# Editing a minibinder against an Aha1-like domain

The target was Activator of Hsp90 ATPase homologue 1/2-like C-terminal domain-containing protein.

Target sequence: MKNVTKMKILKPANEVFEAFIDPSKIGNFWFSSSSERWEQGKTVTLRYDEYDAQLDIEVMEVETNKKIVFQWGDGHIVTITLKELDTSSTIIEVTEEGFNENDDDFINQLIGNKEGWVYVLTCLKGYLEYGVNLRAALVK

Starting binder: NPSIAFFGFLLLLFYVFLRAGEKKGARKVLEHLREEYEELMRDPSISERDKKILRDIFEDVERSFREKFQ

The predicted pose of the binder on its target:
């Protein structure tokens, strides 16, 4: 079972792509930091300072400015695809798969996943289009 | 409603840490989820239908944490 979230970002695909994989950028909209640039075949550590927590992801595939595939530690696979509509806008599509319909909280996992990716992409849109850090609202 | 959107974000993060077995992260996010849940329950602008949905979700979150780490 998979969950799909889409958003139009008024920036070229290279800026959307770099926002995820560049350790200097991801902390403006999502995890507070990543241990290194996301590259195919690498394990990258993502840290959330506000919760004093971190986890590893496996970067499975990177196609520059077009596609990122990574796996959460639990085996869920996230596919990010970027379709540039023109030189100033991109559709980002996030697909997460691996949800088990036999889990007691399966439906709530899907709801949280969809809502959470919408929130992350909204923060991304704010960062890239307006230079604002909506992520900062997470803390007090 | 931005408070509901933020609750949704915390749900994503909770389940990510929960599934990864990162107990500390899951617990801290759960504590934050509880705070947001309680604020939403006190918010008169949120319908009783939506409050019932949020309550069901939060109860599942608490159960999932207990089942994973106890």
């Amino acid at each position: 079972m998979k969950n799909v979230t889409k958003m139009k970002i008024l920036k070229p695909a290279n800026e959307v792509f770099e926002a995820f994989i560049d350790p200097s950028k991801i902390g403006n909209f999502w995890f507070s930091s990543s241990s290194e640039r996301w590259e195919q075949g690498k394990t990258v550590t993502l840290r959330y300072d506000e919760y004093d927590a971190q986890l590893d992801i496996e970067v499975m595939e990177v196609e520059t400015n077009k596609k990122i595939v990574f796996q959460w530690g639990d085996g869920h696979i996230v596919t990010i695809t970027l379709k540039e509509l023109d030189t100033s806008s991109t559709i980002i599509e996030v697909t997460e798969e691996g949800f088990n319909e036999n889990d007691d909280d399966f439906i709530n996992q899907l709801i949280g996943n969809k809502e959470g990716w919408v929130y992350v992409l909204t923060c991304l849109k704010g960062y890239l289009e307006y230079g604002v850090n909506l992520r900062a609202a997470l803390v007090k | 409603n931005p408070s509901i959107a933020f609750f949704g974000f915390l749900l994503l993060l909770f389940y990510v840490f929960l599934r990864a077995g990162e107990k500390k992260g899951a617990r801290k996010v759960l504590e934050h989820l509880r705070e947001e849940y309680e604020e939403l329950m006190r918010d008169p602008s949120i319908s009783e239908r939506d409050k019932k949905i949020l309550r069901d979700i939060f109860e599942d979150v608490e159960r999932s944490f207990r089942e994973k780490f106890q």

Every structure and binding outcome here was computed, and none was measured.

## Around the target's D105

We began with Y15K, in the binder's first helix, where the tyrosine hydrogen-bonded to target D105 and lay against D105 and Q109. Predicted binding became much weaker, and no reliable complex emerged. A lysine might seem a natural partner for an aspartate, but it probably could not replace a rigid ring that both covered the surface and positioned a hydroxyl. We kept the starting design.

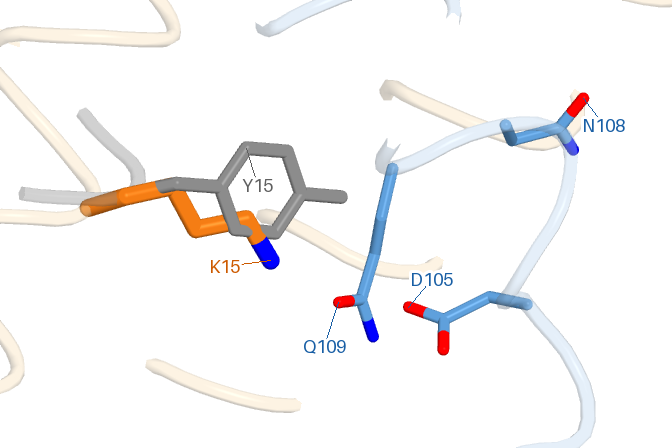
Y15K beside target D105, N108 and Q109, with the old side chain in gray, the new one in orange and the target's residues in blue. These views use one predicted model apiece and draw its polar contacts as dashes; the discussion ignores those that don't recur across predictions.

Next came H32Q/S64K. The histidine, in helix 2, touched and hydrogen-bonded to target Y51, while the serine, in helix 3, hydrogen-bonded to target D105. Computed binding went up, and this became the working design. Glutamine preserved the histidine's contacts, and lysine formed salt bridges with target D104 and D105. A positive charge beside two acids was a plausible source of the gain, though neither edit was tested alone.

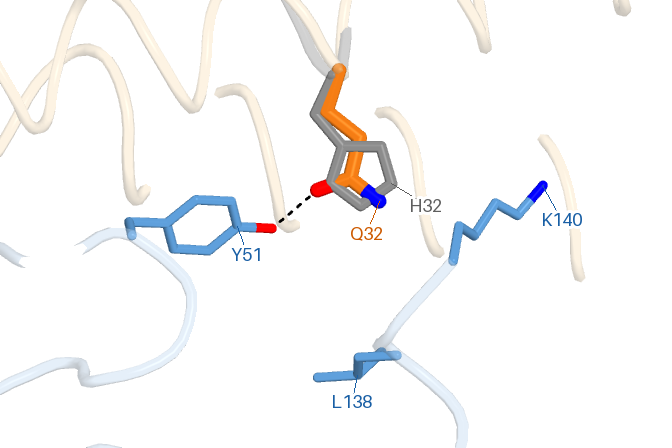
H32Q with target Y51, L138 and K140.

D56Y changed a helix 3 aspartate that only grazed target N108. Predicted binding was far weaker, and the binder could no longer be placed with confidence. So faint an original contact did little to explain that; perhaps there was no room for a ring.

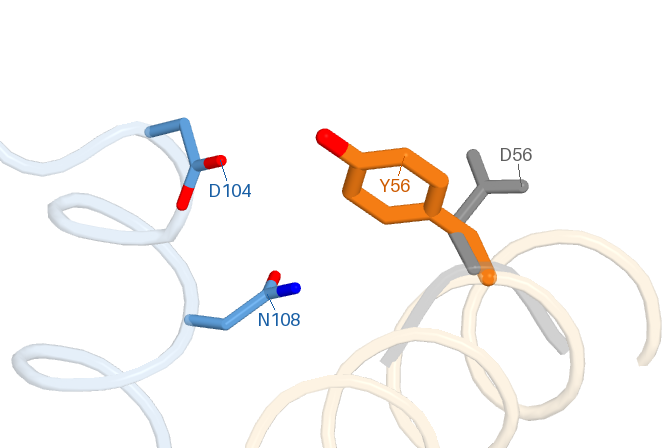
D56Y near target D104 and N108.

## Along helix 1

The next candidate was L10R/L13G. Binder L10 just brushed target Y51, whereas L13 rested against the target's F31, Y48 and Y51. Computed binding went down. The arginine hydrogen-bonded to Y51, but the glycine made no lasting contact. Emptying an aromatic pocket, with a residue that also tends to loosen helices, may have cost more than the new bond returned.

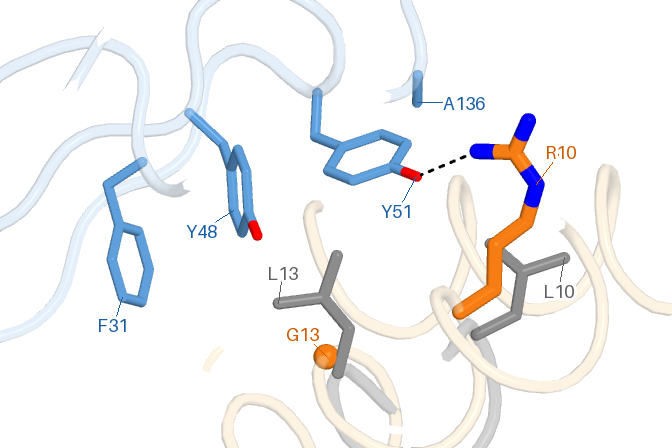
L10R/L13G with target F31, Y48 and Y51.

With A20L, we turned to an alanine at the fringe of target L55 and D74. Predicted binding was weaker. The leucine reached target L55 and G73, but binder V16 lost L55, and binder R19 lost its salt bridge to D74. The extra bulk seemed to displace useful neighbors.

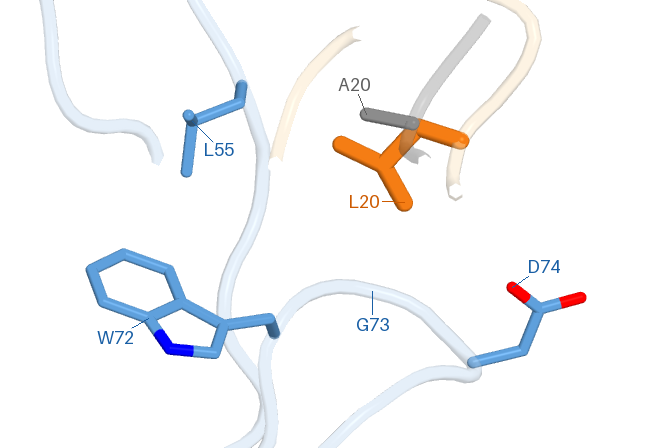
A20L with target L55, W72, G73 and D74.

Y15N brought us back to the tyrosine, which in the working design hydrogen-bonded to target D105 and leaned on Q109. Computed binding fell sharply, leaving no trustworthy arrangement of the two proteins. Asparagine can donate a hydrogen bond, but it is short and has no ring. Together with the lysine result, this suggested that polarity alone was insufficient here.

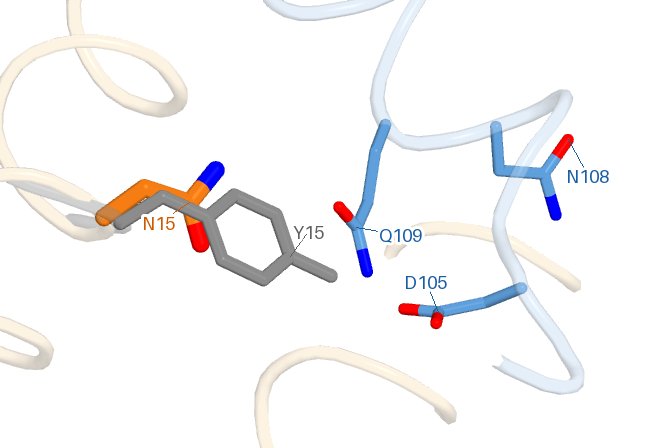
Y15N with target D105, N108 and Q109.

F6W enlarged a ring near the start of helix 1 that sat against target Y119 and L138. This candidate had much weaker predicted binding and no dependable bound structure. The larger indole may have been hard to accommodate in this design, though there were no contacts to check that against.

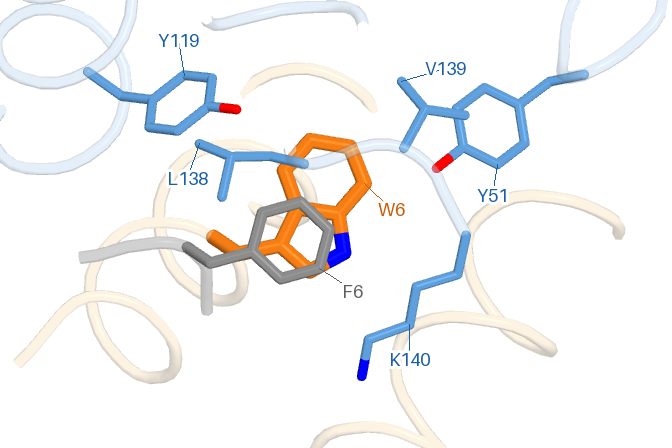
F6W among target Y119, L138, V139 and K140.

Then F9E/L13Q made two hydrophobic positions polar. Binder F9 had nestled among target Y48, Y119 and V120, and L13 among F31, Y48 and Y51. Computed binding dropped steeply, with no convincing complex. Burying a charge and an amide among these largely nonpolar side chains would probably be costly, although the two effects could not be separated. The working design still carried only H32Q/S64K.

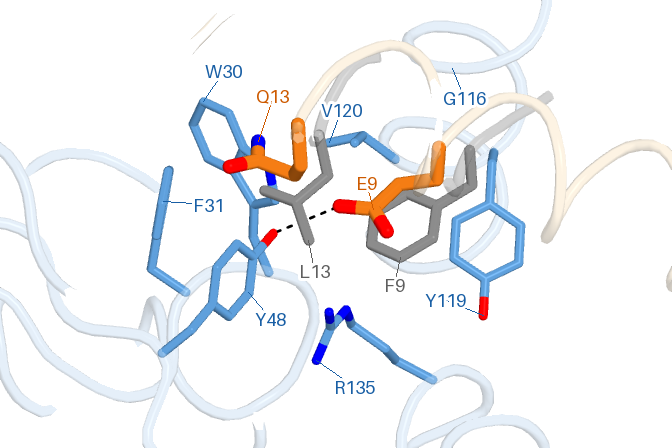
F9E/L13Q with target F31, Y48, Y119 and V120.

## The middle of helix 1 and the flank of helix 3

L12Q replaced a leucine lying against N113 and G116 on a helix of the target. Predicted binding became much stronger, and we carried the edit forward. The glutamine kept both contacts and added target G112, while binder F9 gained G116. Glycines leave a helix's backbone exposed, and a slender polar side chain may have suited that surface better than a branched, greasy one. No new hydrogen bond appeared, and binder Q32 even lost its bond to target Y51, so the contacts only partly explained the size of the gain.

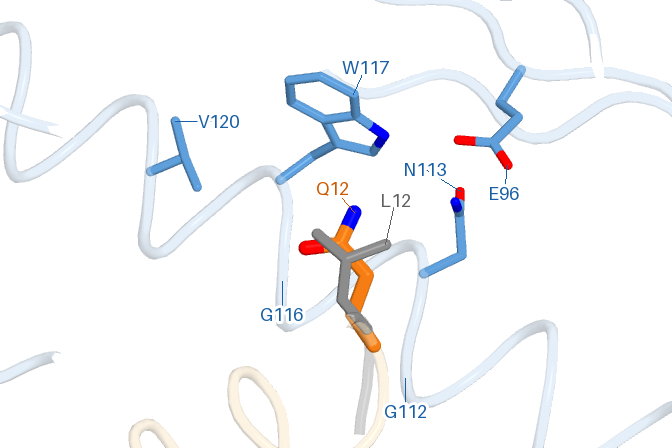
L12Q with target G112, N113, G116 and W117.

Farther along helix 1 came V16M/R19N. The valine touched target L55 and W72; the arginine lay against target D74 and H76 and formed a salt bridge with E96. Computed binding went down. Methionine kept W72 but traded L55 for F31, and asparagine hydrogen-bonded to D74 without reaching H76 or E96. Taking a positive charge away from this acidic patch was a likely cost, though the methionine may have contributed.

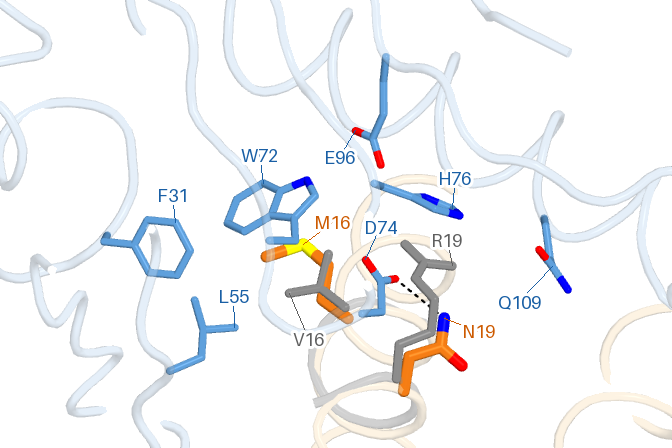
V16M/R19N with target F31, L55, W72, D74, H76 and E96.

I53R altered a helix 3 residue with no regular partner on the target. Predicted binding stayed about level. The arginine found no partner either, as one might expect outside the interface, and the working design kept its isoleucine.

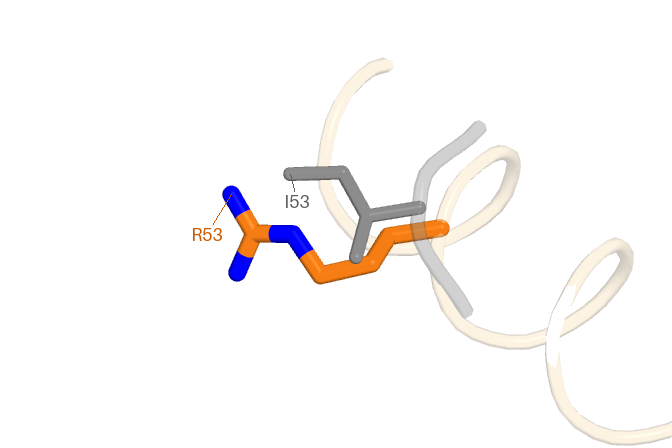
I53R, with no target residue close enough to draw.

A5G/L11A trimmed two side chains in helix 1: the alanine touched target Y119, and the leucine covered target G112. Computed binding went down a long way. Glycine only skimmed target E115 and Y119, and the new alanine had no sustained contact. Binder Q12 also slipped off G112 and N113, and F9 off G116. The two trimmed residues may together have helped seat one helix against the other.

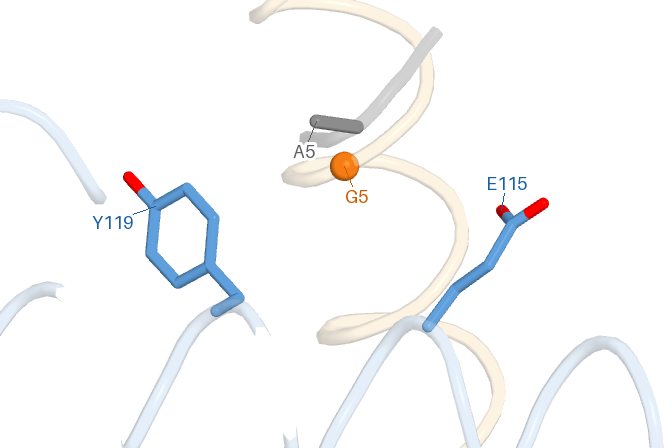
A5G with target E115 and Y119.

## From the target's Y119 to its Y51 loop

F6W/E39R paired the tryptophan with a charge reversal in helix 2. Binder F6 still rested on target Y119 and L138, and E39 formed a salt bridge with target K140. Predicted binding was weaker. This time a complex was modelled, with tryptophan keeping both contacts and adding V139, while arginine made no steady contact. Thus the larger ring could fit in this background, which now included L12Q. The lost salt bridge may have mattered, but neither candidate containing tryptophan had helped.

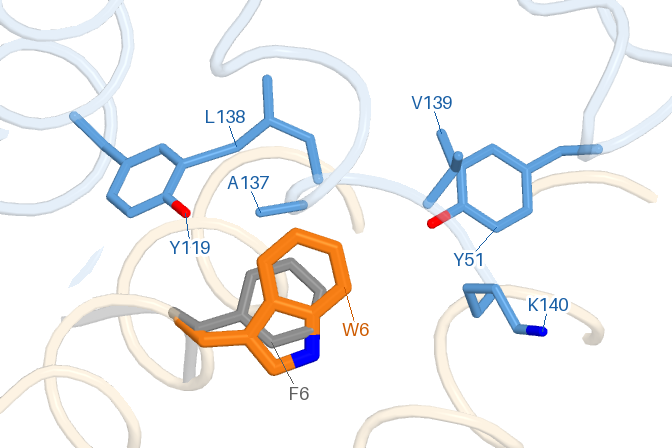
F6W with target Y119, L138 and V139.

In F6I/L13E, the same phenylalanine changed along with the leucine that contacted target F31, Y48 and Y51. Down went computed binding. Isoleucine held L138 but lost Y119; glutamate touched and hydrogen-bonded to Y48 but lost the other two rings. As with the glycine and glutamine candidates, the result fitted a preference for hydrophobic bulk at position 13, although that position never changed alone.

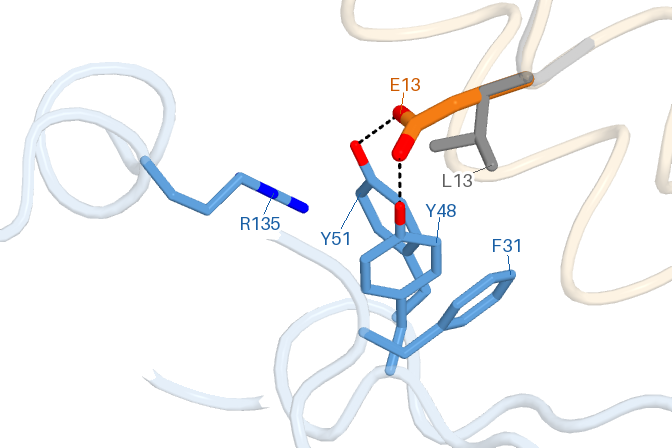
L13E with target F31, Y48 and Y51.

A5L/V16R lengthened the alanine that touched target Y119 and the valine that touched target L55 and W72. Predicted binding was stronger, and both edits joined the working design. Leucine spread across target E115, V118 and Y119. Arginine retained the valine's contacts and formed salt bridges with target D74 and E96, while binder R19 gave up H76 and E96. Arginine's long stem could apparently cover the nonpolar surface while its tip reached the acids, something methionine could not offer. Either edit, or both, could have produced the gain.

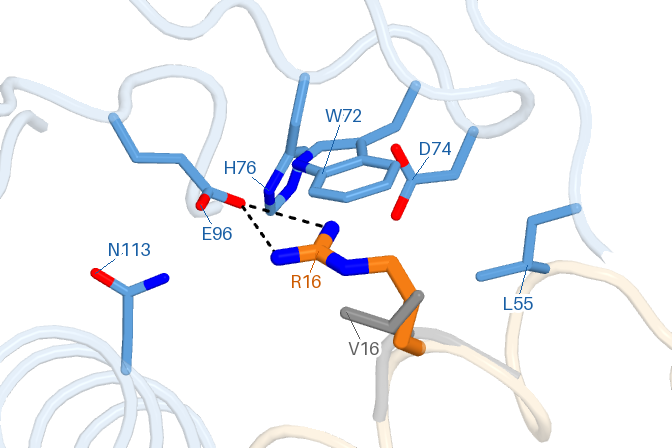
V16R with target L55, W72, D74 and E96.

F9I/L11F moved an aromatic ring along helix 1. Binder F9 had contacted target Y48, G116, Y119 and V120, and L11 had lain over G112. Computed binding went down. Isoleucine met target E115, Y119 and L138, and the new phenylalanine met N108 in place of G112. Binder L5 and F6 both lost Y119, which suggested that the helix had shifted out of its earlier seat.

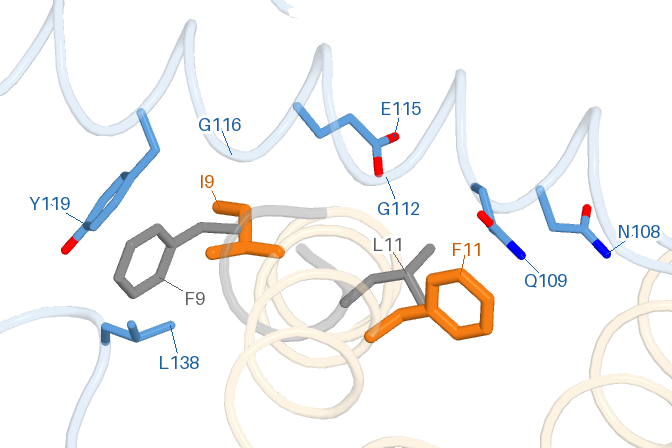
F9I/L11F with target N108, G112, E115, Y119 and L138.

I53R came up again in the updated working design, where the isoleucine still had no consistent contact with the target. Computed binding was essentially unchanged. Arginine again engaged nothing, and the edit was not kept.

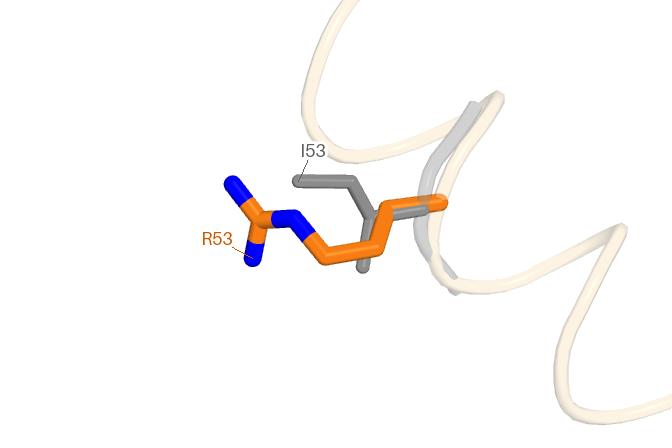
I53R, with no target residue within drawing range.

L10Y/Q32M changed two neighbors of target Y51: the leucine scarcely met it, while the glutamine lay against it and had regained its hydrogen bond. Predicted binding was far weaker. Tyrosine contacted target Y51 and L138, but methionine lost the hydrogen bond and merely brushed Y51 and K140. Binder L5 also lost E115, V118 and Y119. The added ring may have levered the start of helix 1 away, with the missing polar contact a possible further cost.

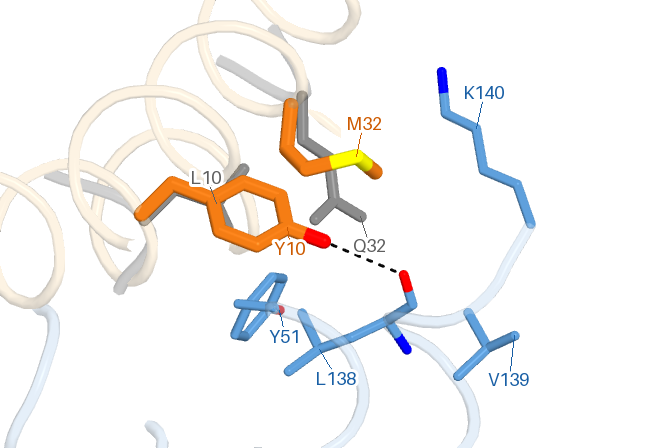
L10Y/Q32M with target Y51, L138 and K140.

## The interface as a whole

The best design carried A5L/L12Q/V16R/H32Q/S64K. Its predicted binding was far stronger than that of the starting binder, and its interface was modelled with confidence.

Final binder: NPSILFFGFLLQLFYRFLRAGEKKGARKVLEQLREEYEELMRDPSISERDKKILRDIFEDVERKFREKFQ

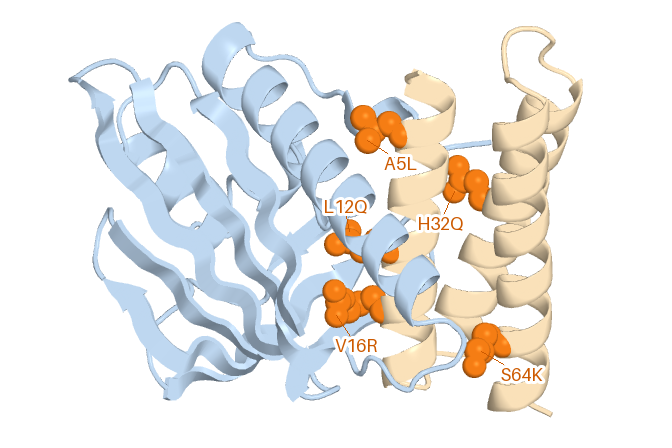
The whole final complex, with the target in pale blue, the binder in pale orange and side chains that differ from the start as orange spheres.

So what did this target want? The predictions favored a binder whose first helix carried most of the interface, with hydrophobic side chains at L5, F6 and F9 around target Y119, L11 over G112, and L13 and F17 beside Y48. Within that stretch, they favored glutamine at position 12, against target G112, N113 and G116, and tyrosine at position 15, bonded to D105. Those two preferences had the clearest support, because each was tested by single edits.

Around that core, the predictions favored positive side chains facing the target's acids: R16 and R19 by D74, with R16 also reaching E96, and K64 by D104 and D105. They also favored a hydrogen-bonding residue at position 32 beside target Y51, and an acid at 39 facing K140. These preferences rested on paired edits and were less certain.

The changes to avoid, by these predictions, were stripping the ring from position 15, shrinking the hydrophobic core or making positions 9 and 13 polar, putting tryptophan at 6, and adding bulk at 20, 56 and possibly 10. A new contact often came at the expense of its neighbors, and the predictions favored side chains that extended the interface while leaving helix 1 in its seat.